# Fitting a minibinder to a cupin surface

The target is a quercetin dioxygenase-like cupin family protein from Actinomycetes: MAVVRATAEPVEMHGFRFTPLASPSRGTTTLAMWTVTAPPGASSPRHSMTEEEVLLVQRGRVVAHVGDASWELAAGDGVVVPPGEEFLLDNPFDEPADLLACTTAGMRARVGGAEITPPWAL

The starting design is a 64-residue minibinder: SKYAGLSLKEQFEVFKEEVLEEAKSIKDPKERKAFYEKNFDGFAQFYGTPEASELAKEALKEVQ

In silico complex, binder last:
Amino acid sequence: MAVVRATAEPVEMHGFRFTPLASPSRGTTTLAMWTVTAPPGASSPRHSMTEEEVLLVQRGRVVAHVGDASWELAAGDGVVVPPGEEFLLDNPFDEPADLLACTTAGMRARVGGAEITPPWAL
Amino acid sequence: SKYAGLSLKEQFEVFKEEVLEEAKSIKDPKERKAFYEKNFDGFAQFYGTPEASELAKEALKEVQ
Repeated sequence: MAVVRATAEPVEMHGFRFTPLASPSRGTTTLAMWTVTAPPGASSPRHSMTEEEVLLVQRGRVVAHVGDASWELAAGDGVVVPPGEEFLLDNPFDEPADLLACTTAGMRARVGGAEITPPWAL
Repeated sequence: SKYAGLSLKEQFEVFKEEVLEEAKSIKDPKERKAFYEKNFDGFAQFYGTPEASELAKEALKEVQ
């Protein structure tokens, strides 16, 4: 049993802010969850994950690029990114966006051929 | 978790150890060199900072 607190130190990367919520170092065995803040103009590197990832928009808007398709997502919307699918998140809009992300503990990101465990999922 | 609370440099050292260990199973020198390049360049792309790029460059020099 563990309590999730909204006081974790964020990790900043590519202008995005990632705040861990639940992860193995925070008491989970199966799931990892964090928040993402995407400021105006932020764009992630193109990457894939070894596990399924779900992102839900809590506030603002983003564009999710999954494979060759893209989707504008607003608050209440989300995207399911299958394992191995190429993904890029950007915020081309004028306001920040906040998202909730969830995946399997032990997930690794793939960028340019490297596999890396993101620090917000540890 | 072994990554919790680690600086970027410390995280890179753990990552580099993993890459070096996996490279032991790659017999072809050209394939091994390409493996190093993809992994260290990928690390730099993932973090997107000058520090990450410098760590990747130094590791590439070390393995050549």

The site combines target residues around M13 and H14 with the strands and loops from R108 to L122. It offers nonpolar side chains, a few charges and a turn at G112 and G113. The binder faces it with its N-terminal loop and first two helices.

Every structure and outcome here is computed, and none comes from a binding experiment. Each round makes replacements in the parent sequence, meaning the best binder so far. Residues belong to the binder unless marked as the target's.

## The nonpolar face of the helices

Round 1. Y3 rests on target L122, F15 on target A114 and I116, and F46 in a broad patch including target M13, V111 and W120. What does Y3F+F15V+F46W do?

Result: It underperforms in silico, with no reliable placement on the target. Tryptophan may crowd the patch, or valine may fall short, but the effects cannot be separated.

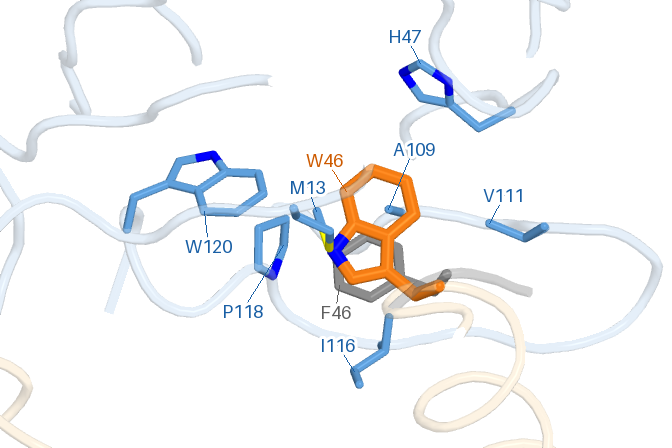
F46W near target M13, V111, I116 and W120, with the old side chain gray, the new one orange and target residues blue. Dashes in these pictures mark polar contacts in a single prediction; the text counts only contacts that most of the models share.

Round 2. E18 forms a salt bridge with target R108, while G42 grazes target V111, A114 and I116. How does E18Q+G42A fare?

Result: The pair is expected to hurt, and the complex becomes uncertain. Either the lost charge or the added methyl group could be responsible.

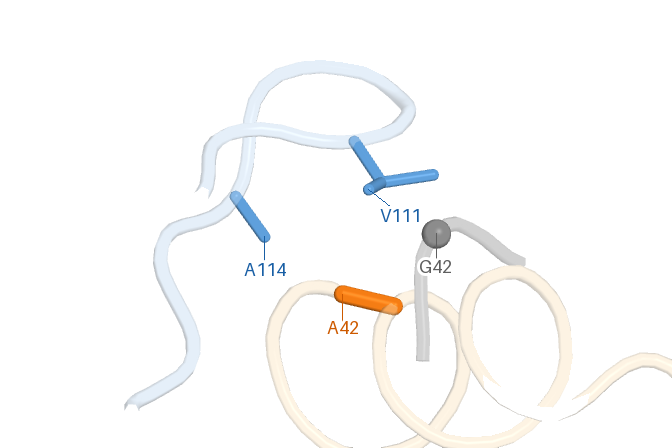
G42A beside target V111 and A114.

Round 3. F15 lies against target A114 and I116, and Y47 against target M13 and P119. What comes of F15V+Y47F?

Result: This variant underperforms in silico and finds no convincing position. Valine may be too short to replace the ring, though it is not tested alone.

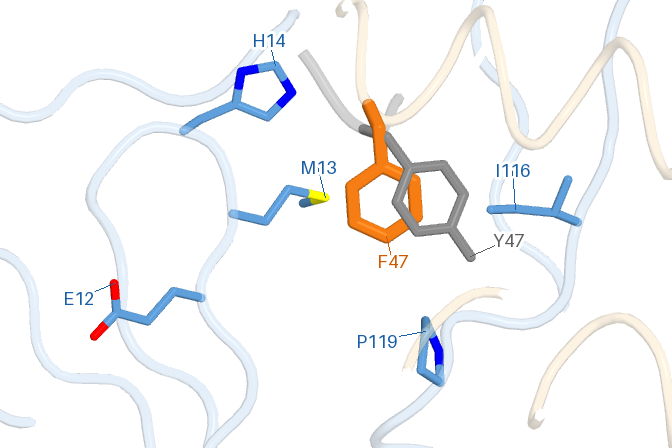
Y47F near target M13, H14, I116 and P119.

Round 4. Starting from those same contacts, what about F15Y+Y47F?

Result: It is expected to hurt, again leaving the arrangement unresolved. Keeping both positions aromatic is evidently not enough.

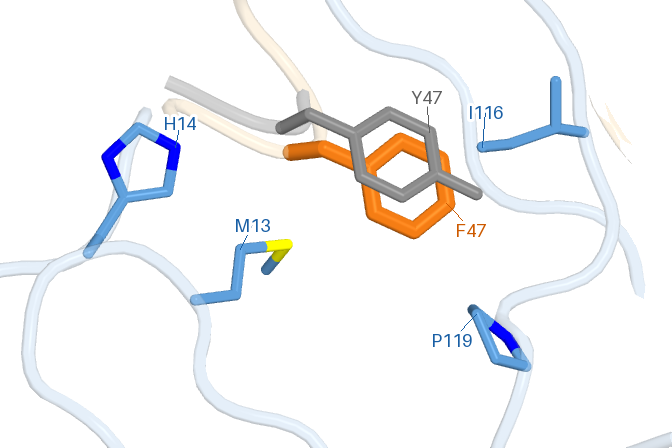
Y47F with target M13, H14, I116 and P119.

## Helix 2 and the target's glycine turn

Round 5. N39 lightly brushes target G113, A114 and E115. What happens with N39F?

Result: N39F underperforms in silico, without a dependable bound structure. A large ring may fit poorly so close to the target's backbone.

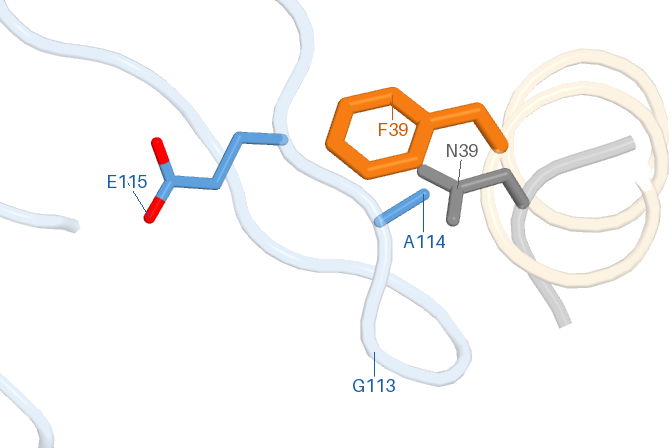
N39F beside target G113, A114 and E115.

Round 6. K38 leans on target G113. How does the charge reversal K38D play out?

Result: It is expected to help and joins the parent sequence. D38 makes a backbone-to-backbone hydrogen bond with target G113. The side chain's role is presumably indirect, perhaps letting the helix settle against the turn.

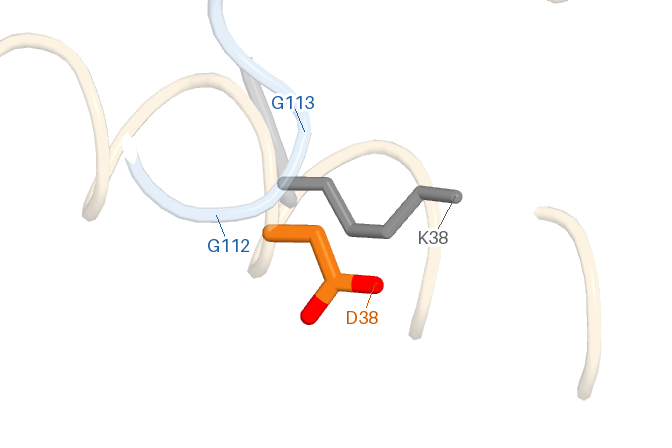
K38D next to target G112 and G113.

Round 7. Y47 now touches target M13, I116 and P119. What does Y47F do alone?

Result: The prediction hardly moves, and the parent keeps tyrosine. Phenylalanine meets the same residues, so the hydroxyl seems dispensable. That casts suspicion on the F15 replacements in rounds 3 and 4, although their parent was different.

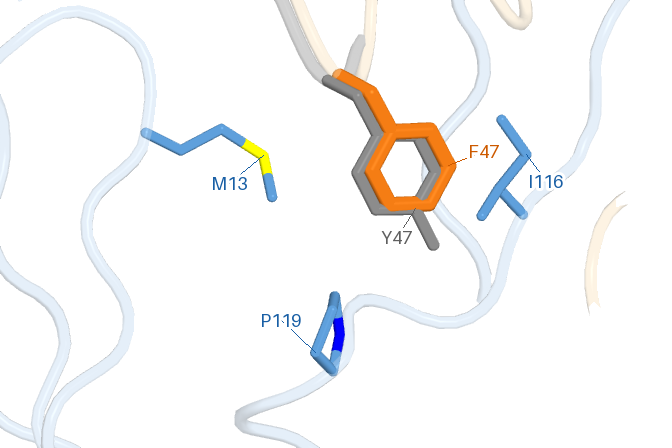
Y47F against target M13, I116 and P119.

Round 8. N39 contacts target G113, G42 skims target V111 and A114, and F46 occupies the nonpolar patch. What follows from N39P+G42L+F46I?

Result: It underperforms badly in silico, and no trustworthy complex emerges. Proline can disrupt a helix, leucine adds bulk and isoleucine removes a ring, so any of them could contribute.

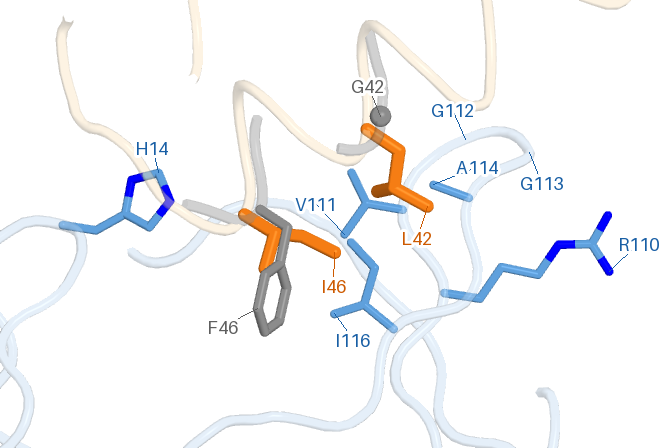
F46I and G42L laid onto the parent's pose, near target H14, V111, A114 and I116.

Round 9. Q45 touches target V111 and makes a backbone hydrogen bond to target H14, while T49 has no lasting target contact. Does Q45E+T49S change anything?

Result: The pair outperforms the parent in silico, and both are carried forward. E45 keeps the same interactions and S49 stays unengaged, so the contacts do not explain the gain.

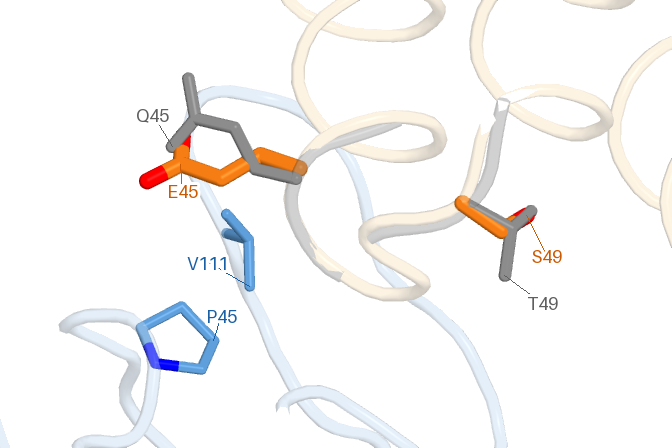
Q45E and T49S with target P45 and V111.

## Across the helices and the N-terminal loop

Round 10. E22 has no regular partner on the target, and Y47 rests on target M13 and P119. Where does E22K+Y47F land?

Result: It comes out about level and is not kept. K22 only grazes target E115, forming no salt bridge. F47 adds target I116, while F46 loses target P119.

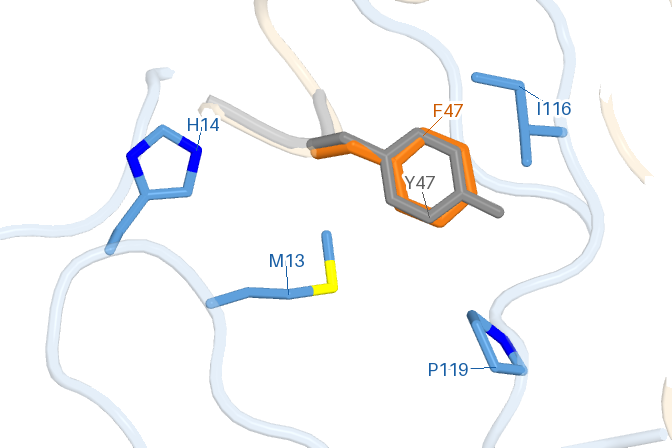
Y47F among target M13, H14, I116 and P119.

Round 11. A4 brushes target S25 and L122, D38 bonds to target G113, and F43 sits on target I116. What is the effect of A4S+D38R+F43Y?

Result: These are expected to hurt substantially. S4 holds no steady contact, Y43 still meets target I116, and R38 merely skims the turn. The lost backbone bond is a plausible cause, though D38R is not isolated.

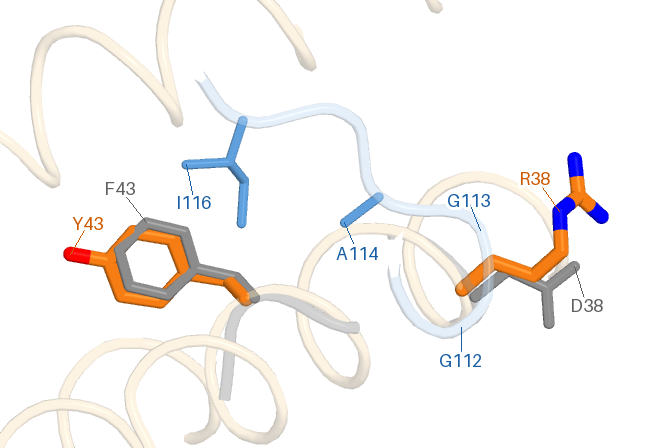
D38R and F43Y near target G112, G113, A114 and I116.

Round 12. Q11 just reaches target P119, while K2 and D41 make no consistent target contact. How does K2N+Q11L+D41G compare?

Result: It outperforms in silico and becomes the parent sequence. L11 lightly touches target P119 and L122, and N2 and G41 remain unengaged. Y3 moves from target L122 onto target V11, M13 and P119, while F46 gives up that proline. This repacking may explain the gain, but no single replacement can claim it.

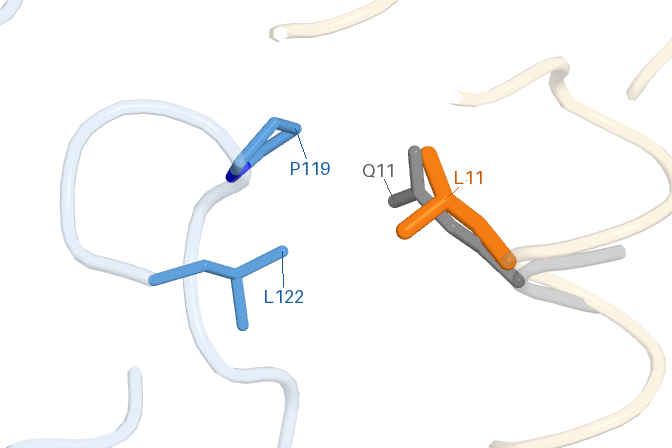
Q11L beside target P119 and L122.

## Facing target V111 and I116

Round 13. G42 makes only glancing contact with target V111, A114 and I116. What does G42L do by itself?

Result: Leucine is expected to hurt severely, leaving no credible docked structure. The helix probably passes too close to the target to admit a side chain, which also fits rounds 2 and 8.

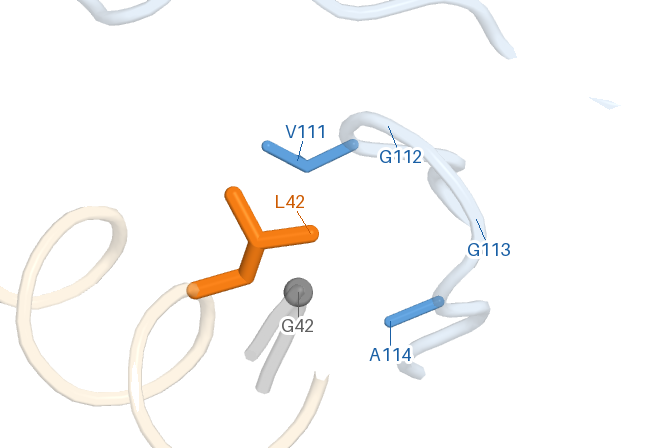
G42L facing target V111, G112, G113 and A114.

Round 14. F46 contacts target M13, A109, V111, I116 and P118, with a backbone hydrogen bond to target H14. Y47 touches target M13 and P119. What about F46A+Y47F?

Result: The variant underperforms in silico. A46 keeps only the hydrogen bond and target V111, while F47 adds target I116. Since Y47F was neutral earlier, losing the F46 ring is the likely cause.

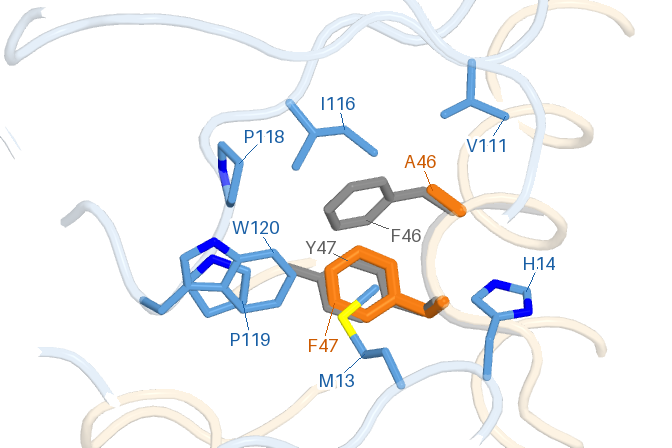
F46A and Y47F with target M13, H14, V111, I116, P118 and P119.

Round 15. F15 lies on target A114 and I116, while A59, in helix 3, has no stable target contact. How does F15W+A59G do?

Result: The pair is expected to help, and both enter the parent sequence. W15 stays on target I116 and hydrogen bonds to the backbone of target E115. Y47 also gains target I116. Tryptophan's ring NH offers a donor that phenylalanine lacks, a likely advantage, though A59G may contribute.

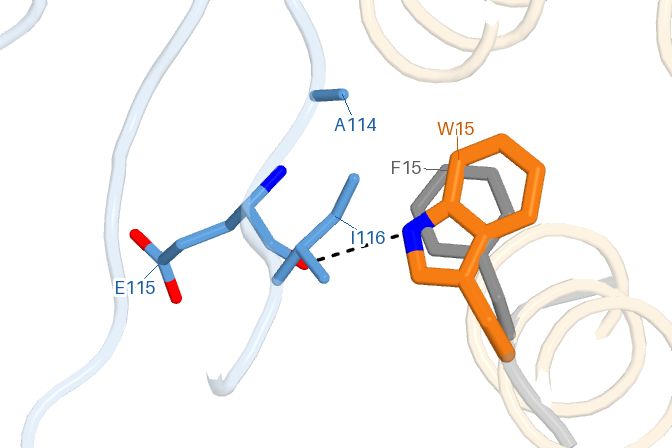
F15W alongside target A114, E115 and I116.

## The loop beside target H14

Round 16. E18 pairs with target R108, and G48, just past helix 2, brushes target H14. What does E18L+G48H bring?

Result: In silico, it underperforms by a wide margin. The salt bridge disappears and H48 presses on target H14. Meanwhile E45 loses its bond to that histidine, and F46 loses target A109. Both replacements may carry a cost.

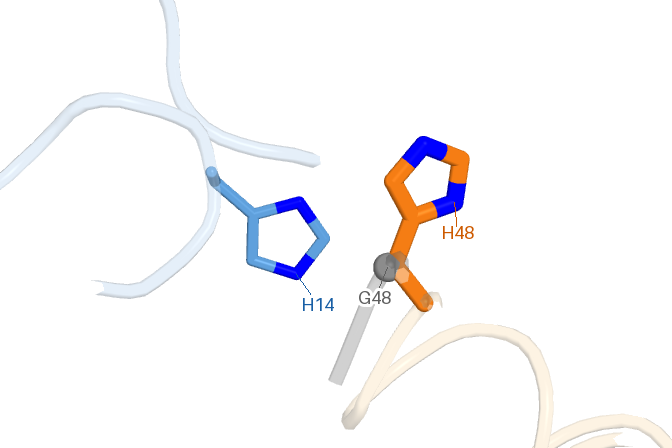
G48H beside target H14.

Round 17. N2 sits at the fringe of target P10 and V11, and G48 at the edge of target H14. How does N2F+G48Q turn out?

Result: It is expected to hurt greatly. F2 finds no steady partner, and Q48 rests on target H14. The backbone bonds from D38 and E45 vanish, as does A4's contact with target P119. Both position 48 variants lose the E45 bond, suggesting that a side chain here displaces helix 2, though neither is tested alone.

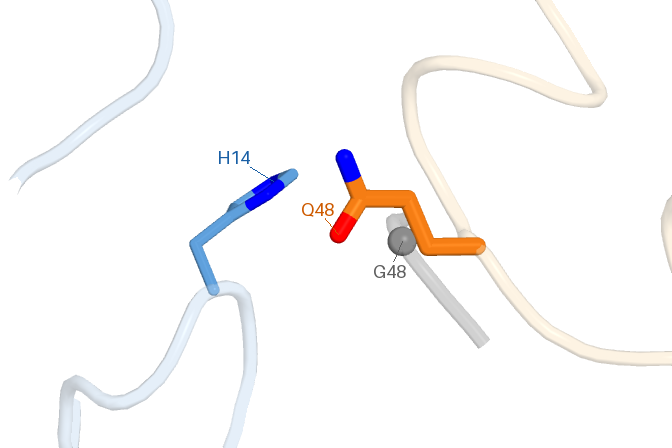
G48Q beside target H14.

## What this target wants from a binder

The best design comes from round 15 and carries K2N+Q11L+F15W+K38D+D41G+Q45E+T49S+A59G. It far outperforms the start in silico, with a confidently predicted interface.

Its sequence is: SNYAGLSLKELFEVWKEEVLEEAKSIKDPKERKAFYEDNFGGFAEFYGSPEASELAKEGLKEVQ

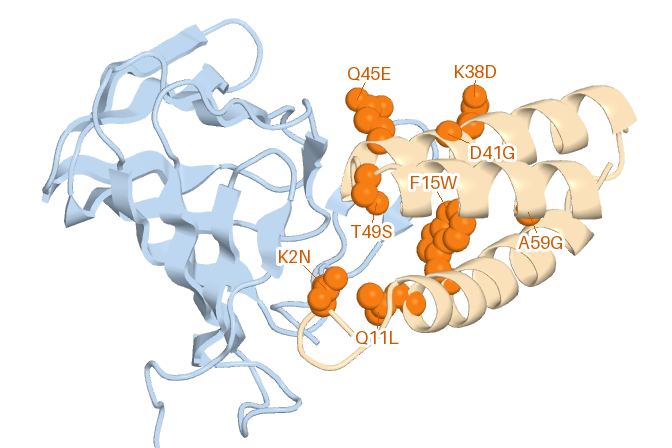
The final complex, with the target pale blue, the binder pale orange and side chains that differ from the start as orange spheres.

The predictions favor an aromatic core. F46 spans target M13, A109, V111, I116 and P118, supported by F43 on target I116 and by either tyrosine or phenylalanine at 47. Y3, A4 and L11 gather around target P119, with Y3 also covering target V11 and M13.

Around that core, the favored design places polar links: W15 to the backbone of target E115, E18 to target R108, the D38 backbone to target G113, and the backbones of E45 and F46 to target H14.

The predictions also favor leaving room, with glycine at 42 and probably at 48. They argue against phenylalanine at 39 and, less directly, against removing the rings at 15 or 46, neutralizing E18 or putting arginine at 38.